Antibody variants against a bacterial thioesterase-like protein

A helical proline, with a phenylalanine beside it, is the landmark of this site on a bacterial fluoroacetyl-CoA-specific thioesterase-like domain-containing protein. The binder is an antibody Fv. All structures and outcomes here are computed, and none is a laboratory measurement.

Target sequence: MKIGIKGDTSFTVTKEMLASQDGDDTLEVFSTPTMVLKIERTAALSVLPFMEEGYTMVGVKIDVQHTAATLEGMKVFVHTELIDISENGKFLTFKAEVSNEKGVIGTGTHVRAIVNKKRFMEKLRAAVSEG

Starting design: VH: EVQLVQSGAEVKKPGSSVKVSCKASGYTFNFGTIHWVRQAPGQGLEWIGEIYLYNGPPNYNQKFKDRATLTVDKSTSTAYMELSSLRSEDTAVYYCARQTLDVDKGLPIIIWGQGTLVTVSS VL: DIQMTQSPSSVSASVGDRVTITCKASQGIRKALAWYQQKPGKSPKLLIYAVGNKASGVPSRFSDSGSGTDFTLTISSLQPEDFATYFCQQLYSTPYTFGGGTKVEIK

This is the structural model for those sequences.
Amino acid sequence: MKIGIKGDTSFTVTKEMLASQDGDDTLEVFSTPTMVLKIERTAALSVLPFMEEGYTMVGVKIDVQHTAATLEGMKVFVHTELIDISENGKFLTFKAEVSNEKGVIGTGTHVRAIVNKKRFMEKLRAAVSEG
Amino acid sequence: EVQLVQSGAEVKKPGSSVKVSCKASGYTFNFGTIHWVRQAPGQGLEWIGEIYLYNGPPNYNQKFKDRATLTVDKSTSTAYMELSSLRSEDTAVYYCARQTLDVDKGLPIIIWGQGTLVTVSS
Amino acid sequence: DIQMTQSPSSVSASVGDRVTITCKASQGIRKALAWYQQKPGKSPKLLIYAVGNKASGVPSRFSDSGSGTDFTLTISSLQPEDFATYFCQQLYSTPYTFGGGTKVEIK
């Protein structure tokens, strides 16, 4: 795992990805929640080959600006780069840039934490069962 | 569907250069990575280098760094690999391959060109 | 450079046989490995990426395992269309080196 790892994905905007699917009287444009999901997935996929056995990662922080609209049927391109690894190796910080066929439509940063799957779930279930 | 179509076979003399093209159909060159790989007759595969379509800096196998040049023409959706100072050992099928990831399925998408035979003989 | 040692170099097998191919990396590469199938006169085709992530359309009889230095591709029940040469490639650091290949031949 090293700084500089890049994620690079694309998709075509479908009806299910539009803001109009999230509520009444909203625009038929590519939704911000879907852009956030695609950024998170792209970052996670970019580092997948470098994950140790039994480990996964969870989202910690996302800070994204959605700066241009995109219509159904247009292509969207997501680029991520790993720009920081915390001193203990637990936290990964990614920068993200999202574009459509016309140019940049979003930018931001995303932080993920590396966790042991089994230990994380055991700890969580124990904490919840005390209530 | 995306396809990568490479230029035709070439016969070259030692000391010359070759420029192999790799044209995408049905896809614009604004994301993903183009890899270049060669395969000598009856041999395995050798990675030459890669170029990122978004921001374009090539990254080379050190073995080829002084002889290989990777470029992209986004207006024609065509990638190029130029290899100079050719020798008989450079006789191989040269492949381009485009790598992206399907963000929804979490699966890689790698599309290979059909290959270009370059023969270097005196 | 990371060397990828692939074995066996060839295997003779019958339809229905279980075939196992191994790759060993000269240093730890975590799960950064890809498997390819190549038929004569054709370009390579991706089978499995980053251990366990099968490419679209790859039959369920193909599986892989491993982490670190030792990796295995398994074809659980060989089919006529599976006679080909198989390559591993490490994706951990440049140059992204390939194994020497394993030719799977009909017995």
């Amino acid at each position: 795992m090293k700084i500089g790892i890049k994620g690079d994905t694309s998709f075509t905007v479908t009806k299910e990805m539009l803001a109009s699917q999230d509520g009444d009287d909203t625009l038929e444009v590519f939704s911000t929640p879907t852009m956030v999901l695609k950024i998170e997935r792209t970052a996670a996929l970019s580092v997948l080959p470098f994950m140790e056995e039994g480990y996964t990662m969870v989202g910690v922080k996302i800070d994204v600006q959605h700066t241009a609209a995109t219509l159904e049927g247009m292509k969207v391109f997501v680029h991520t780069e790993l720009i920081d690894i915390s001193e203990n190796g637990k936290f990964l910080t990614f920068k993200a840039e999202v574009s459509n066929e016309k140019g940049v439509i979003g930018t931001g940063t995303h932080v993920r934490a590396i966790v042991n799957k089994k230990r994380f779930m055991e700890k969580l279930r124990a904490a919840v069962s005390e209530g | 569907e995306v396809q990568l179509v490479q230029s035709g076979a070439e016969v070259k003399k030692p000391g010359s250069s070759v420029k192999v093209s790799c044209k995408a159909s049905g896809y614009t060159f604004n994301f993903g990575t183009i890899h270049w790989v060669r395969q000598a007759p009856g041999q395995g595969l050798e990675w030459i280098g890669e170029i990122y379509l978004y921001n374009g800096p090539p990254n080379y196998n050190q073995k080829f760094k002084d002889r290989a040049t990777l470029t992209v023409d986004k207006s024609t959706s065509t990638a190029y690999m130029e290899l100079s100072s050719l020798r008989s050992e450079d006789t191989a099928v040269y492949y381009c391959a485009r790598q992206t990831l399907d963000v929804d399925k979490g699966l890689p998408i790698i599309i290979w060109g059909q290959g270009t035979l370059v023969t270097v003989s005196s | 450079d990371i060397q990828m040692t692939q074995s066996p170099s060839s295997v003779s097998a019958s339809v229905g046989d279980r075939v196992t191919i191994t790759c060993k990396a000269s240093q730890g590469i975590r799960k950064a490995l890809a498997w390819y199938q190549q038929k004569p006169g054709k370009s390579p085709k991706l089978l499995i990426y980053a251990v366990g992530n099968k490419a679209s359309g790859v039959p369920s009889r193909f599986s892989d395992s491993g982490s670190g230095t030792d990796f295995t591709l398994t074809i659980s029940s060989l089919q006529p269309e599976d006679f080909a040469t198989y390559f591993c490639q490490q994706l951990y650091s440049t140059p992204y080196t390939f194994g020497g290949g394993t030719k799977v031949e009909i017995k």

Numbering runs sequentially along each chain and follows no antibody scheme. Binder residues are marked heavy or light, and all others belong to the target. In the starting model, the light chain surrounds that proline and phenylalanine, P49 and F50, and forms salt bridges to E52 and E53. Heavy CDR-H1 and CDR-H2 lie on the strands bearing D8, F77, H79 and E97, while CDR-H3 reaches the helix at K38, R41 and L45. Each step edits the current lead, the best design so far.

Step 1 makes heavy Y54K and heavy P57E, and the prediction places the pair far above the starting design. Heavy Y54 rests against H79 and E97 and hydrogen bonds to the glutamate. The lysine stays against H79 and forms a salt bridge with E97. Nearby, heavy Y52 gains a hydrogen bond to D8 as heavy G32 loses one, and heavy L101 settles against G7 and D8. Heavy position 57 has no consistent contact with either side chain here, so pairing a positive charge with E97 is the likelier explanation, though neither edit is tested alone. Both are carried forward.

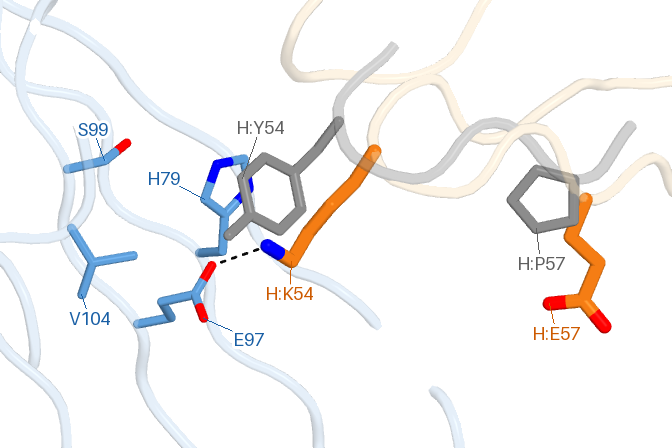
Heavy Y54K and heavy P57E are shown with target H79 and E97, with old side chains in gray, new ones in orange and target residues in blue. In every panel, a dashed line is a polar contact in that particular model; some don't hold up in repeat predictions, and the text doesn't count them.

Step 2 pairs heavy L101G with light N53L, a change predicted to be neutral for binding. Heavy L101 lies against G7, D8, L45 and S46 and makes backbone hydrogen bonds with D8 and T9. Glycine keeps only the main-chain bond with D8. Light N53 grazes L48, and the leucine replacing it grazes L45 as well. The heavy leucine's side chain may matter less than its contacts suggest, unless the light edit offsets its loss. Neither edit is kept.

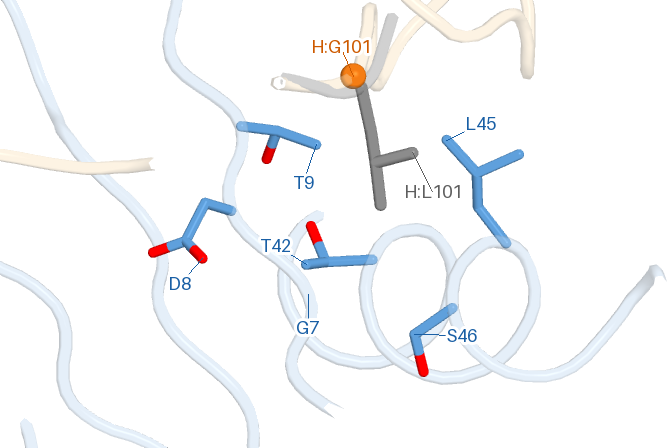
Heavy L101G is shown with target G7, D8, T9, L45 and S46.

Step 3 combines heavy L101V and light R30Y, which in the modelled complex reduce affinity. The shorter, branched valine touches T9 but gives up the leucine's backbone bonds and its reach to L45 and S46. Light Y30 still lies against F50 and E52, but lacks the arginine's salt bridge to E52 and its hydrogen bond to the F50 backbone. Since glycine is tolerated at heavy 101, losing the arginine is a plausible cause, although valine's branching could also disturb the loop. The current lead stands.

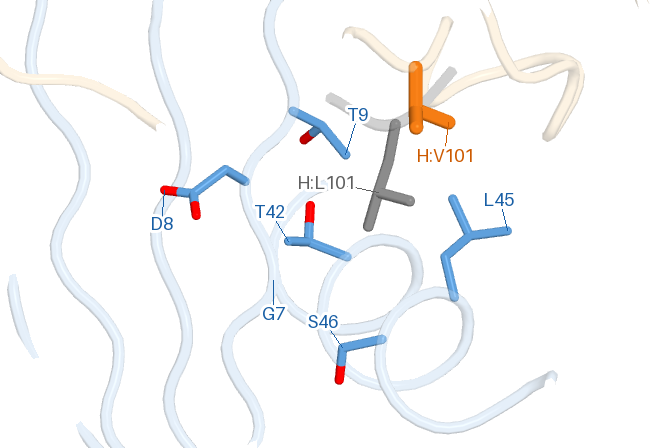
Heavy L101V is shown beside target D8, T9, T42, L45 and S46.

Step 4 makes heavy Y52R and heavy D102I, and the computed verdict on binding is much worse. In the current lead, heavy Y52 sits against K6 and D8 and hydrogen bonds to D8, while heavy D102 only brushes T9 and L45. The variant cannot be placed reliably on the target, so its contacts are unknown. Arginine might be repelled by K6, or the aspartate might help shape CDR-H3, but both ideas are conjecture. The edits are dropped.

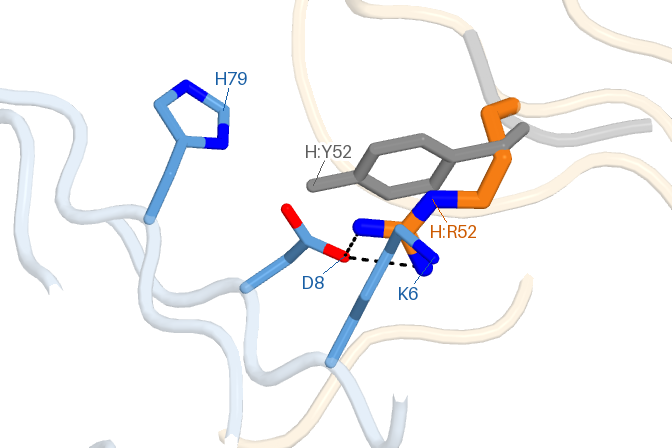
Heavy Y52R is shown with target K6, D8 and H79.

Step 5 introduces heavy K54G and heavy D102Q, and what they do to predicted binding is reduce it sharply. Glycine loses both the lysine's salt bridge to E97 and its contact with H79. Heavy Q102 remains as peripheral as the aspartate, skimming T9 and S10, but its neighbours loosen: heavy L101 loses its backbone bond to T9, and heavy V103 leaves T42. The missing charge pair and the altered CDR-H3 could both contribute. The current lead is unchanged.

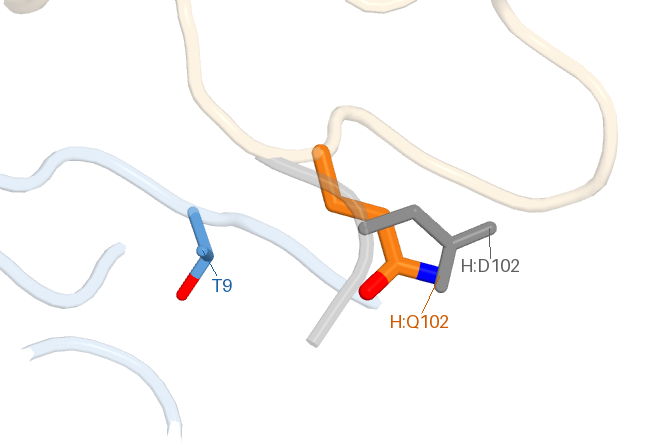
Heavy D102Q is shown next to target T9.

In step 6, the variant with heavy D102Y and light Y49P shows far poorer predicted binding. Light Y49 is a framework residue that rests on target P49, a favourable kind of contact for an aromatic ring, whereas heavy D102 hardly meets the target. No dependable arrangement emerges for the new complex. Proline removes the aromatic ring and may distort the framework, and tyrosine may be too bulky at heavy 102. Neither edit is retained.

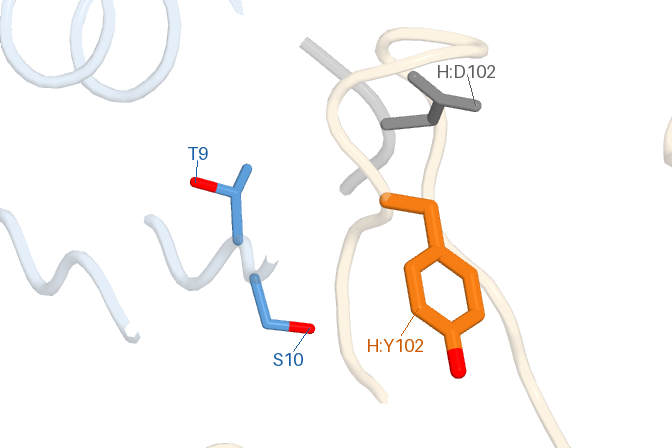
Heavy D102Y is shown with target T9 and S10.

Step 7 makes heavy P58T and light N53Y, and the prediction ranks the result above the current lead. Where light N53 only grazes L48, the tyrosine packs against it, offering a broad ring to a hydrophobic side chain. Leucine in step 2 makes only glancing contact there, so the ring's reach may be what counts. Heavy position 58 has no lasting target contact before or after, though an indirect benefit from replacing its proline remains possible. Both edits join the current lead.

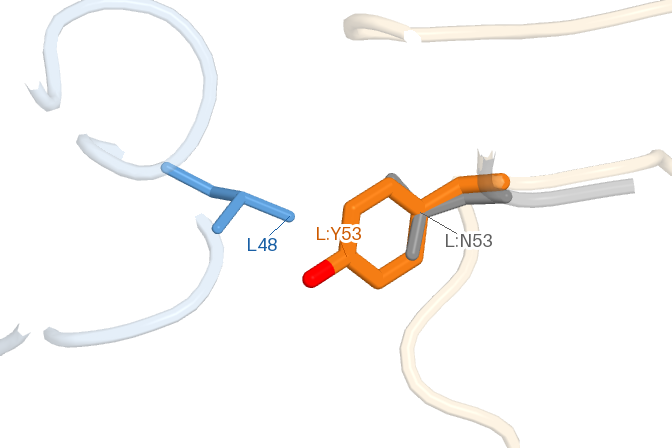
Light N53Y is shown with target L48.

Step 8 tries heavy L101V and light R30Y on this updated lead, where they are predicted to hurt binding severely. This time valine keeps the main-chain bond with D8, but it again loses G7, L45 and S46. Light Y30 touches only F50, leaving E52 altogether, and heavy F31 comes away from D8 and T9. New contacts from heavy V103 to F11 and K38 do not appear to compensate. The edits are set aside, their separate effects still unresolved.

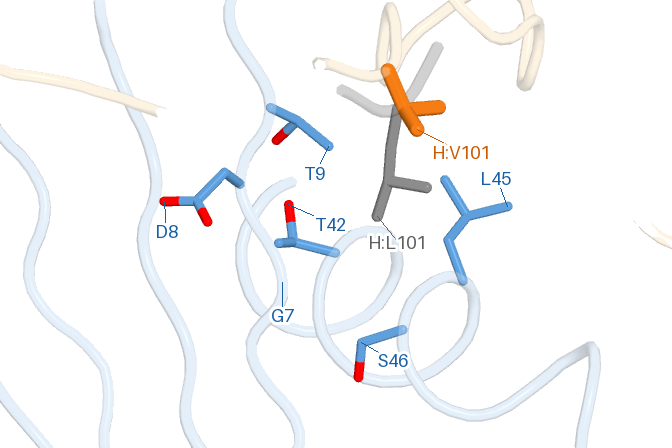
Heavy L101V is shown among target G7, D8, T9, L45 and S46.

Step 9 makes the single edit heavy P108T, which is computed to enhance affinity. Neither proline nor threonine at this CDR-H3 position holds a contact with the target, and the one gain elsewhere is that heavy K54 packs against its salt-bridge partner E97. The contacts do little to explain the result. Releasing proline's backbone constraint may let the loop sit more comfortably. The edit is carried forward.

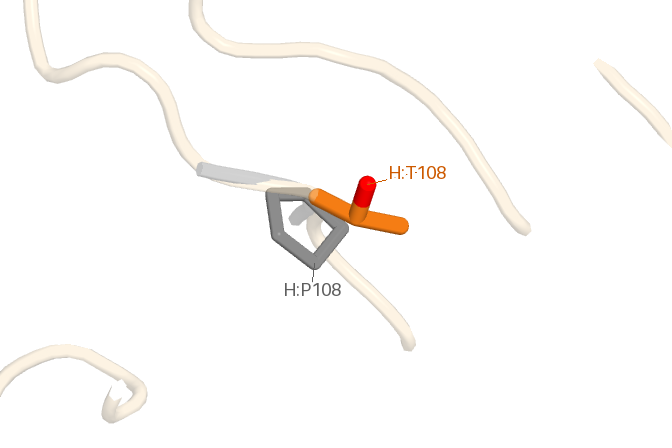
Heavy P108T is shown with no target residue near enough to be drawn.

Step 10 makes light Y96E, and the verdict on predicted binding is steady. This CDR-L3 position makes no persistent target contact as tyrosine or glutamate, which may be why it accepts such different chemistry. Light L91 picks up a contact with target P49, without evident benefit. The edit is not adopted.

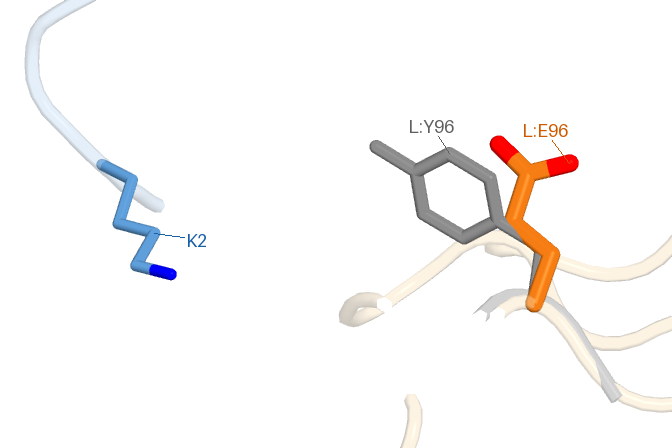
Light Y96E is shown with target K2.

Step 11 combines light A32I and light L91F, and their effect on expected binding is a large reduction. Light A32 sits against target P49 and shares a main-chain hydrogen bond with it. Isoleucine touches both P49 and F50, but that bond disappears, as do the corresponding bond from light K31 and the contact from light Y49. Light F91 also loses the leucine's faint touch on F50. Extra bulk from one or both edits probably holds the light chain too far from the target backbone. Both are discarded.

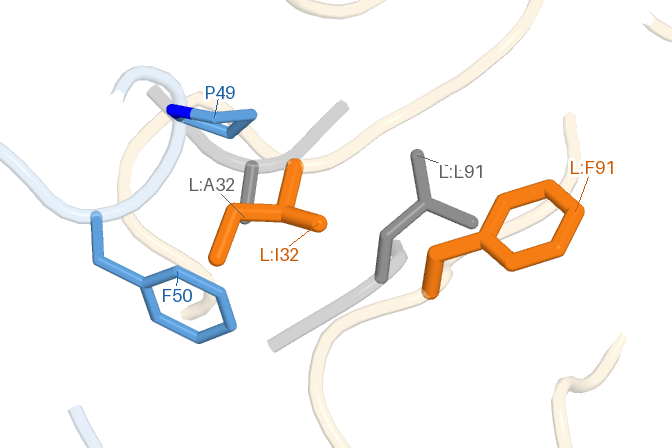
Light A32I and light L91F are shown with target P49 and F50.

In step 12, the heavy F31L and heavy Y52Q variant shows essentially unchanged binding in the prediction. Leucine preserves the phenylalanine's contacts with D8, T9 and F77, missing only S10. Glutamine stays against K6 but loses the tyrosine's packing and hydrogen bond with D8. Neither position seems to require an aromatic ring. The current lead stays as it is.

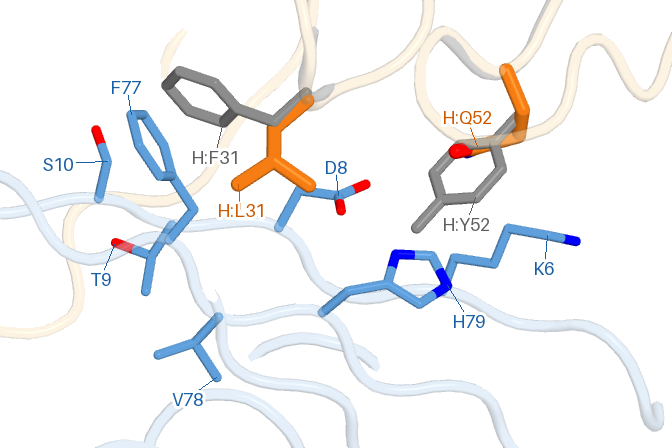
Heavy F31L and heavy Y52Q are shown with target K6, D8, T9, S10 and F77.

Step 13 makes heavy Y52F alone, and the calculation puts it level with the current lead. Phenylalanine keeps the contact with K6 but no longer packs against D8 and has no hydroxyl to bond with it. The backbone of heavy G32 bonds to D8 instead, which may soften the loss. As in step 12, the tyrosine's hydrogen bond looks dispensable. The edit is not kept.

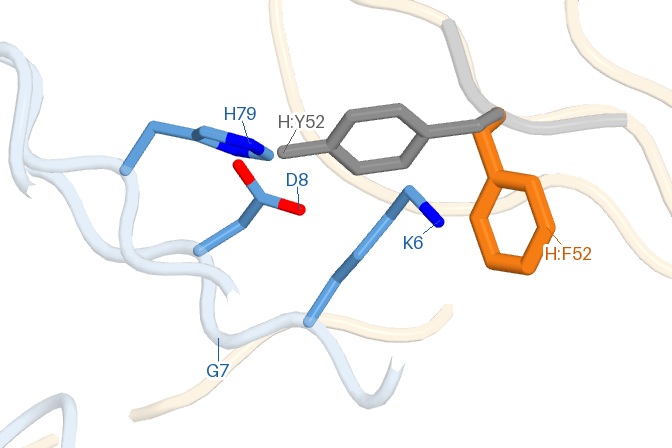
Heavy Y52F is shown with target K6, G7, D8 and H79.

Step 14 pairs heavy K54H with heavy L101K, a change expected to hurt binding greatly. Histidine still lies against H79 and E97 but, being mostly uncharged, forms no salt bridge. Heavy K101 makes main-chain bonds with D8 and S10 and touches T9 and L45, while giving up G7 and S46. Heavy V103 shifts from T42 toward F11 and K38, and light Y49 parts from target P49. The result agrees with step 5 in suggesting that the charge at heavy 54 matters, though a lysine beside hydrophobic L45 may carry its own cost. Neither edit is taken up.

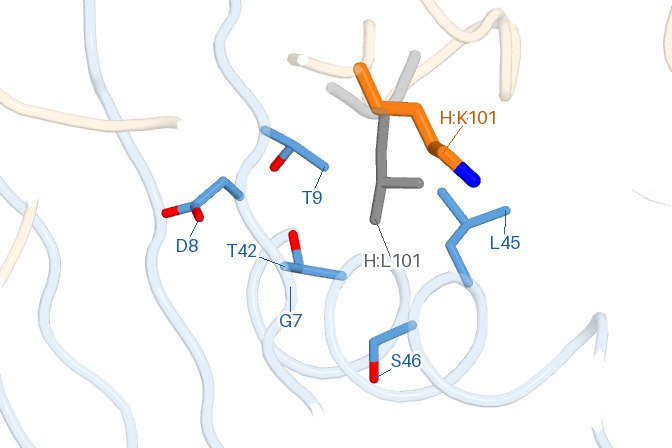
Heavy L101K is shown with target G7, D8, T9, T42, L45 and S46.

The best design overall is the one from step 9, carrying heavy Y54K, P57E, P58T and P108T together with light N53Y. Its predicted binding is far better than the starting design's, and its interface is modelled with confidence. In that model, heavy E57 also forms a salt bridge with K6, so both edits of step 1 may contribute.

Final design: VH: EVQLVQSGAEVKKPGSSVKVSCKASGYTFNFGTIHWVRQAPGQGLEWIGEIYLKNGETNYNQKFKDRATLTVDKSTSTAYMELSSLRSEDTAVYYCARQTLDVDKGLTIIIWGQGTLVTVSS VL: DIQMTQSPSSVSASVGDRVTITCKASQGIRKALAWYQQKPGKSPKLLIYAVGYKASGVPSRFSDSGSGTDFTLTISSLQPEDFATYFCQQLYSTPYTFGGGTKVEIK

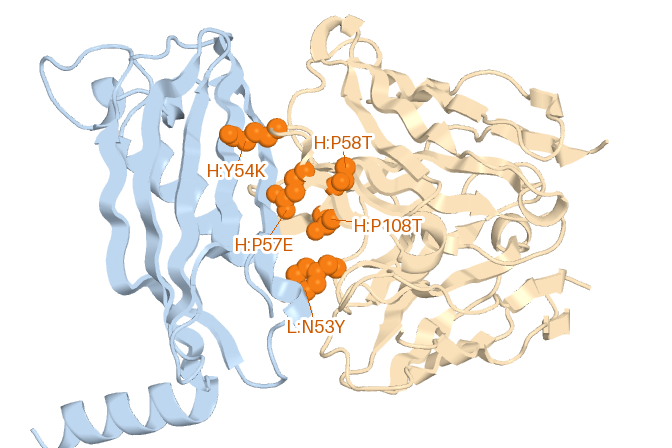
The whole final complex is shown with the target in pale blue, the binder in pale orange and the side chains that differ from the start as orange spheres.

The predictions favor a binder that matches this target's charges and fits closely around its P49 and F50. That means lysine at heavy 54 facing E97 and arginine at light 30 facing E52, with the evidence for both coming from paired edits. Salt bridges from light K31 to E53, heavy E57 to K6 and heavy D104 to K38 and R41 complete the pattern, though their individual worth is untested. Around the proline, the favored arrangement has a small residue at light 32, intact backbone bonds from light 31 and 32, and aromatic rings at light 49, 53 and 92 covering target P49, L48 and F50 respectively.

Heavy L101 and V103 span the target's strand and helix with nonpolar side chains, although a variant with glycine at heavy 101 holds level. Heavy 31 accepts leucine, heavy 52 phenylalanine or glutamine, and light 96 glutamate, while heavy 108 fares better as threonine than as proline. The predictions argue against removing the positive charges facing E97 and E52, adding bulk at light 32 and 91 together, or placing proline at light 49. They also suggest caution with valine or lysine at heavy 101 and with replacing heavy D102: every such variant falls behind, though always in the company of another edit.